# Minibinder variants against WD repeat-containing protein 44-like

The target is WD repeat-containing protein 44-like, from Mesangiospermae.

Target sequence: MNGFFGSDGDFMESPVTCVQFNPVNDKYFISGSIDGKVRIWEIPHCQVVDWTDVREIVTAVCYQPDGQGGIVGSMTGNCRFYDASDNHLQLVKQICLQGKKKSPGKRITGFQFSPSDPTKLMVTSADSQVRILDGFDVIFKYRGGCSTPISCH

Starting binder: SNKLLAIKRIPLGENIFQLIINLPNGSQSVTIIEAKSADEFVEKAQKEVEKFLKKNGLGKYAEEAKEYVKKRFGKIPHDSLIPHVIIFKMN

Modelled complex:
Amino acid sequence: MNGFFGSDGDFMESPVTCVQFNPVNDKYFISGSIDGKVRIWEIPHCQVVDWTDVREIVTAVCYQPDGQGGIVGSMTGNCRFYDASDNHLQLVKQICLQGKKKSPGKRITGFQFSPSDPTKLMVTSADSQVRILDGFDVIFKYRGGCSTPISCH
Amino acid sequence: SNKLLAIKRIPLGENIFQLIINLPNGSQSVTIIEAKSADEFVEKAQKEVEKFLKKNGLGKYAEEAKEYVKKRFGKIPHDSLIPHVIIFKMN
């Protein structure tokens, strides 16, 4: 986090936990960090073109399949949905994927859109739950530790 | 287009990791690595990164990329539960 002493010449000054290249525009990628920031980067210059602070450790990021939105998962089970058209992040919706009232959510470990139905998003969390979302609605929940630890690429 | 390489270390359980390697063009490798120490993980990750680069016509970057993997992943505590991503820049 101290870029002068900690980076060893690496352009990413904060520890990064998750990343995805934009699936339809390979000039950009999105990252999440333990510093609580989500950043969109431009290739090849590796410069931040926009960022937002979710104020907690980011543990998963994913572009929408059309590259026009972003989804951010955090240490406490919050999922934040962003419009990312023009590579600028605007929060659209925040949901908390927790099962019990007033309990802290479990960290989000990964996102994956269905290859056969891009309106469906699979969300994994550290309590071994897998949820399927349709838009902002959880439509299925599964229990079990069967998955590989899944993150968006 | 292929100027960056994203390399992700995902803890799956005790001594079990998923290694994911991506290029911006969508090329990807996903490997399960069993390693009992940080050094063993780094050695196996270096081999996978070299293999991936050669497969994608980027073998000239393999030695530099392996050095980068050792420098960055070698600092991660073996028992860390948090995924870590490193980004290697190719000129």

All structures and binding outcomes here are computational predictions, and none has been measured.

## N22S

What happens when serine replaces binder N22, a strand 2 residue resting against target F21? The variant ranks about the same as the starting design, which remains the parent, the design on which the next substitution is made. The binder shifts on the target, but S22 still meets F21, which may be why the exchange matters little.

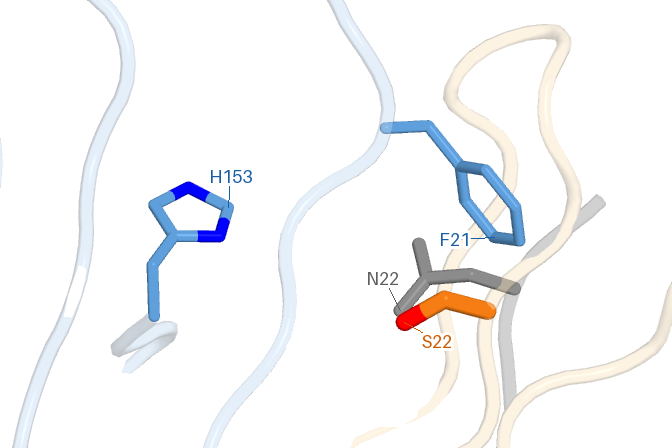
N22S is shown with target F21 and H153, with the old side chain gray, the new one orange and target residues blue. Throughout, dashed lines are the polar contacts of just the one model drawn; the discussion ignores those that don't recur across predictions.

## V85A

Binder V85, in strand 4, shares a backbone hydrogen bond with target V16 and lies against V16, T17, C18 and V19. How does alanine compare? Predicted affinity rises sharply, and this variant becomes the parent.

A85 keeps the hydrogen bond and all those neighbors except T17. The binder repositions: its K8 now hydrogen-bonds to the backbone of target V19, its I10 reaches target T109, and its P11 backbone bonds to target R107, while its L4 leaves target F29 and C46. The smaller side chain probably lets the binder settle where strand 1 can make these contacts.

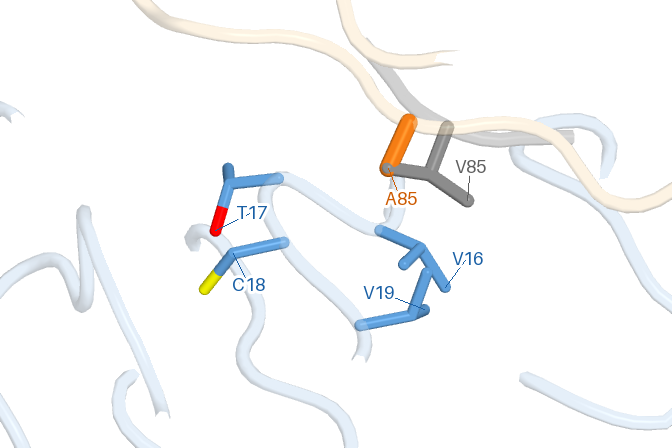
V85A is shown with target V16, T17, C18 and V19.

## L12D

In the parent, binder L12 on strand 1 contacts target T109. What does aspartate do here? The variant ranks far worse, and the parent stays. No reliable binding arrangement is predicted, so new contacts cannot be assigned. One possible cause is the cost of partly burying a charge in place of a hydrophobic side chain.

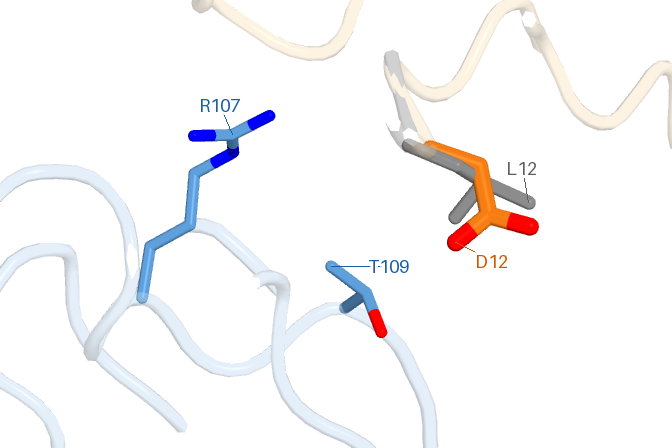
The L12D variant is overlaid on the parent's pose, with target R107 and T109.

## L12F

How does phenylalanine fare at the same position, where binder L12 meets target T109? Predicted affinity decreases, so leucine is kept. F12 finds no consistent partner, and the binder moves. Its I10 loses target T109 and its P83 loses target T17, although its L4 regains target F29. Hydrophobicity alone seems insufficient, and leucine's shape may fit better than a flat ring.

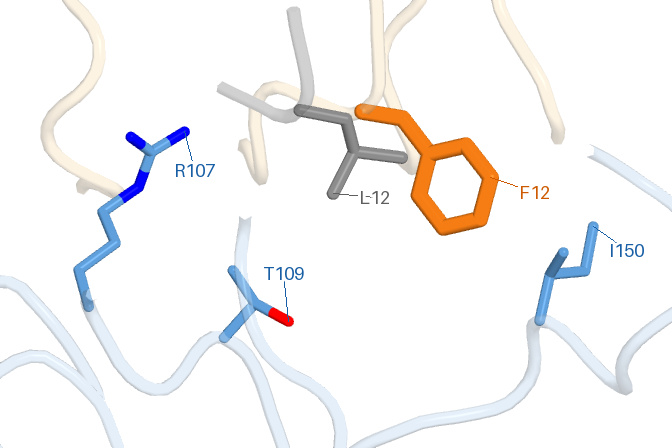
L12F appears with target R107, T109 and I150.

## N22S with A85 in place

Binder N22 still lies against target F21 in the V85A parent. What does serine do in this setting? The substitution is expected to enhance affinity and is carried forward. S22 now only grazes F21, and the contacts do not explain the gain. Since the same change was neutral in the starting design, its value apparently depends on the arrangement that accompanies A85.

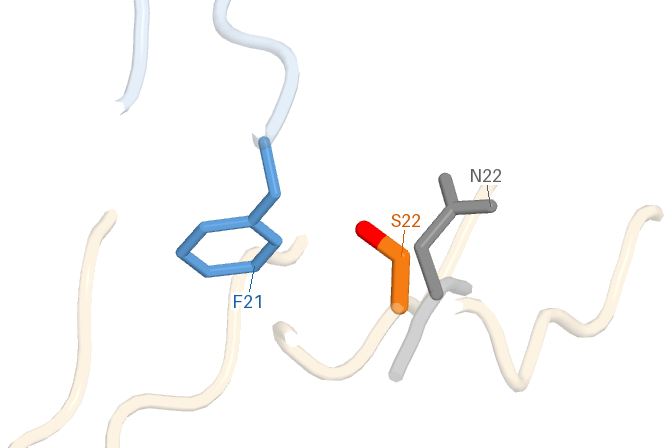
N22S is shown with target F21.

## I82W

Binder I82 sits in a loop against target I57 and M75. What follows when it becomes tryptophan? Predicted affinity falls steeply, and the variant is set aside. W82 keeps both partners and adds target I34, but binder K8 loses its hydrogen bond to target V19, and binder I10 and L12 both leave target T109. The bulky ring seems to be accommodated at the expense of strand 1.

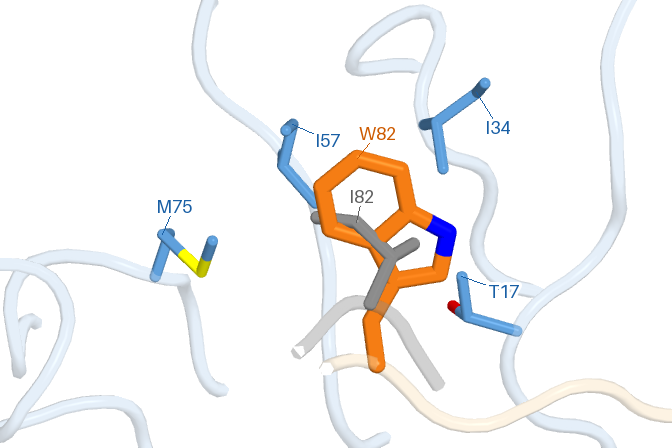
I82W is drawn with target T17, I34, I57 and M75.

## P83A

What is the effect of alanine at binder P83, the loop residue touching target T17 and T59? The variant is inferior by the score, so proline stays. A83 only brushes target V16 and T17. The binder shifts, gaining contacts with target C46 and F21 but losing the links from its K8, I10 and P11 to target V19, T109 and R107, respectively. Proline's rigid ring likely both supplies contact surface and holds the loop in shape.

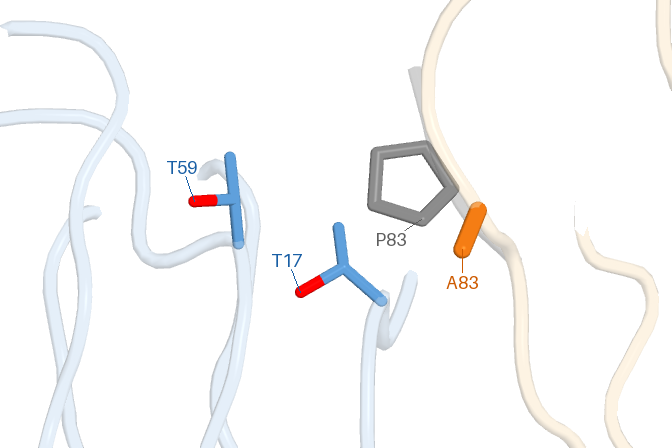
P83A appears with target T17 and T59.

## L23A

Binder L23, in strand 2, makes only marginal contact with target F21. Does shortening it to alanine matter? The substitution is expected to reduce affinity and is not kept. A23 is similarly peripheral, while binder I10 loses target T109 and binder N2 gains target I43. Direct contacts explain little here; leucine may instead support the binder's own fold.

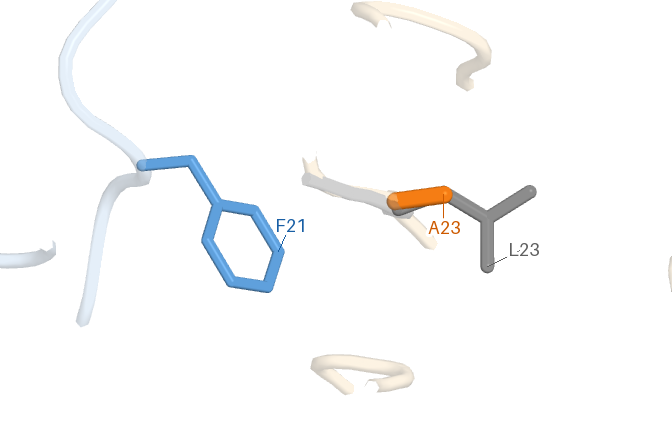
L23A is shown with target F21.

## L81D

Binder L81, in a loop, leans on target P104 and R107, and its backbone hydrogen-bonds to R107. How does aspartate fare beside this arginine? Predicted affinity falls, leaving the parent unchanged.

D81 keeps the hydrogen bond and forms a salt bridge with R107 but loses P104. Binder L12 also leaves target T109, while binder I87 gains target V19. The charge pair apparently does not repay the lost nonpolar contact.

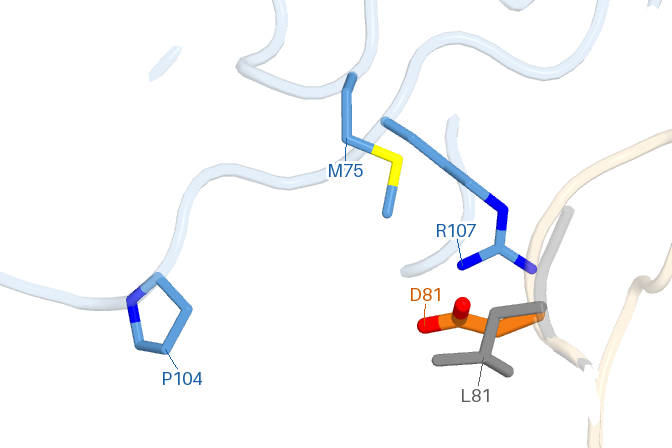
L81D is drawn with target M75, P104 and R107.

## P11E

What about glutamate at binder P11, the strand 1 residue whose backbone also bonds to target R107? This variant ranks worse and is dropped. E11 preserves that bond and adds a salt bridge to R107, but the binder moves. Its K8 loses the hydrogen bond to target V19, its L12 leaves target T109 and its I82 leaves target M75, though its I87 gains V19. Proline's restraint on the backbone may be worth more than the added attraction.

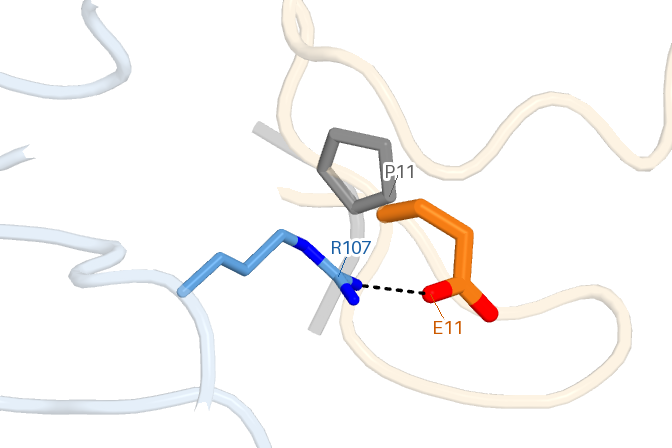
P11E appears with target R107.

## P24F

Binder P24 lies in a loop against target F21. What happens with an aromatic ring in its place? Predicted affinity decreases, and proline is retained. F24 scarcely reaches F21, although binder N2 and I87 pick up target I43 and V19, respectively. The compact proline probably shapes the loop to meet F21 in a way phenylalanine cannot.

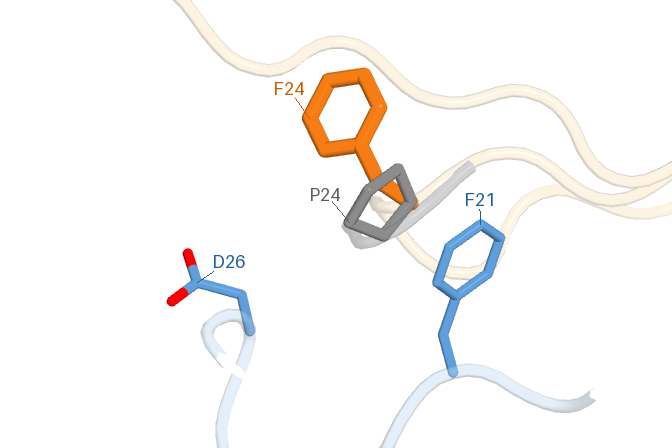
P24F is shown with target F21 and D26.

## L4I

How does isoleucine compare with binder L4, which contacts target F21 and I43 from strand 1? By the score the variant is inferior, so L4 stays. I4 keeps both partners, and binder S22 and I87 even gain contacts with target F21 and V19, respectively. These contacts do not account for the decline, though branching closer to the backbone might subtly worsen the fit.

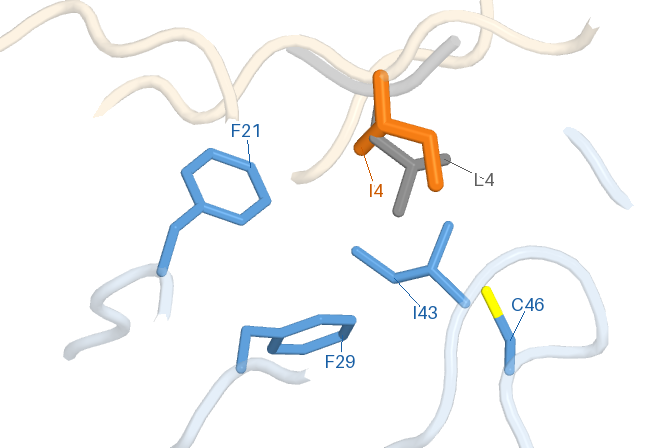
L4I is drawn with target F21, F29, I43 and C46.

## K8Q

Binder K8, in strand 1, touches target V19 and hydrogen-bonds to its backbone. What does glutamine change? Predicted affinity increases, making this variant the new parent. Q8 keeps both interactions, and the binder adjusts its position, with its N2 now bonding to the backbone of target D26. That extra bond may contribute, and a neutral amide may be easier to shield from water than a charged lysine.

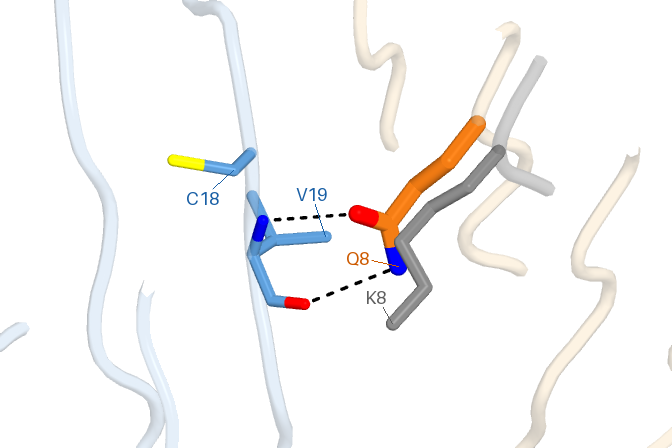
K8Q appears with target C18 and V19.

## R72H

Binder R72, on helix 2, forms a salt bridge with target D10. What results from a histidine here? Predicted affinity is essentially unchanged, and the parent stands. H72 gives up the bridge and only skims target F5, and binder N2 loses its bond to target D26. This suggests that neither interaction contributes much alone.

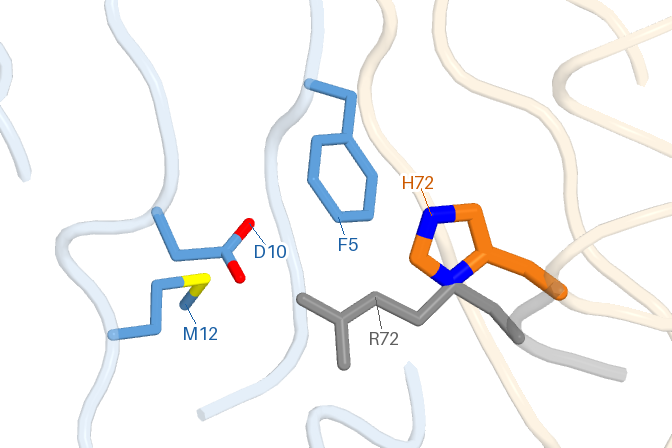
R72H is shown with target F5, D10 and M12.

## R72N

And if asparagine replaces binder R72, the salt-bridge partner of target D10? The variant ranks about level with the parent, so arginine remains. N72 has no persistent contact with the target. Elsewhere, binder I87 gains target F5 and binder I82 loses target I57. Both substitutions at this position point to a dispensable salt bridge.

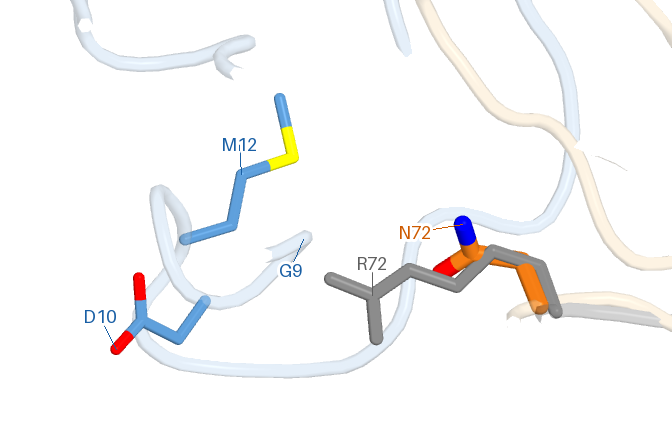
R72N is drawn with target G9, D10 and M12.

## Y68A

Binder Y68, also on helix 2, makes only glancing contact with target D10. What does removing its ring do? Predicted affinity holds about steady, and the parent is kept. A68 has no stable partner. As the binder shifts, it gains contacts with target F29 and F5 and loses others with target D26, M75 and C18. These changes may offset one another, and the tyrosine itself seems to add little.

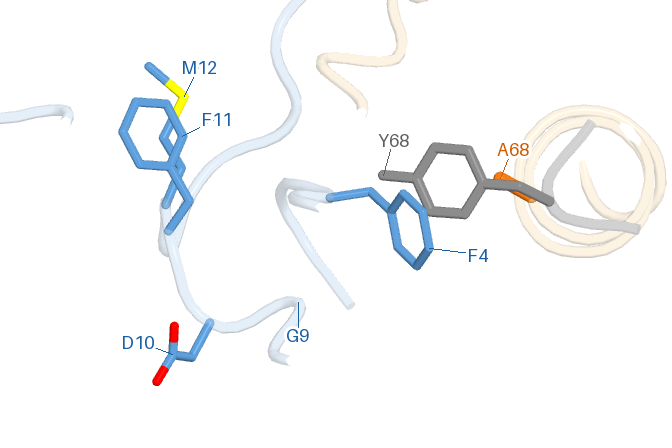
Y68A appears with target F4, G9, D10, F11 and M12.

## The design with K8Q, N22S and V85A

The best design overall carries K8Q, N22S and V85A. It ranks far better than the start, and its interface is predicted with confidence.

Final binder: SNKLLAIQRIPLGENIFQLIISLPNGSQSVTIIEAKSADEFVEKAQKEVEKFLKKNGLGKYAEEAKEYVKKRFGKIPHDSLIPHAIIFKMN

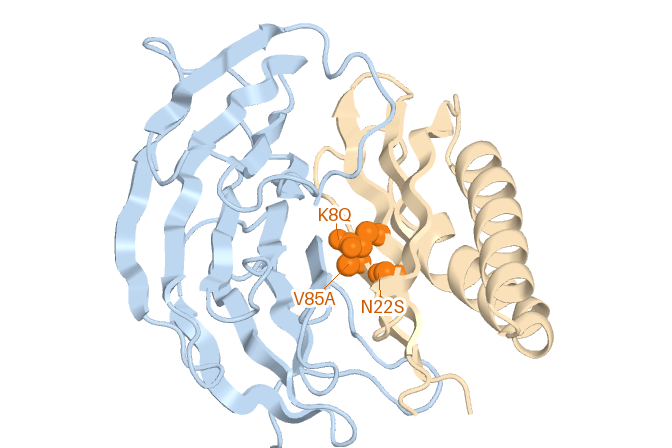
The final complex shows the target in pale blue, the binder in pale orange and the side chains that differ from the start as orange spheres.

## What this target wants from a binder

The predictions favor a binder that fits closely along target V16 to V19. At binder position 85, they prefer small alanine to valine beside the backbone hydrogen bond to target V16. At binder position 8, they prefer neutral glutamine to lysine for bonding to the backbone of target V19.

Around this center, they favor aliphatic side chains of particular shapes: binder L4 against target F21 and I43, binder L12 against target T109, binder L81 beside target R107, and binder I82 against target I34, I57 and M75. Binder I87 covers target F11, M12 and F29, though no alternative is tested there. The predictions also favor keeping the binder's prolines at 11, 24 and 83 and its leucine at 23, with serine at 22 once A85 is present. Binder positions 68 and 72 tolerate the substitutions tried.

The changes to avoid, by these predictions, are aspartate at binder position 12 and tryptophan at 82 above all, followed by phenylalanine at 12 or 24 and acidic residues at 11 or 81. A new salt bridge or extra contact can accompany lower predicted affinity, particularly when strand 1 loses its hold on target V19 or T109.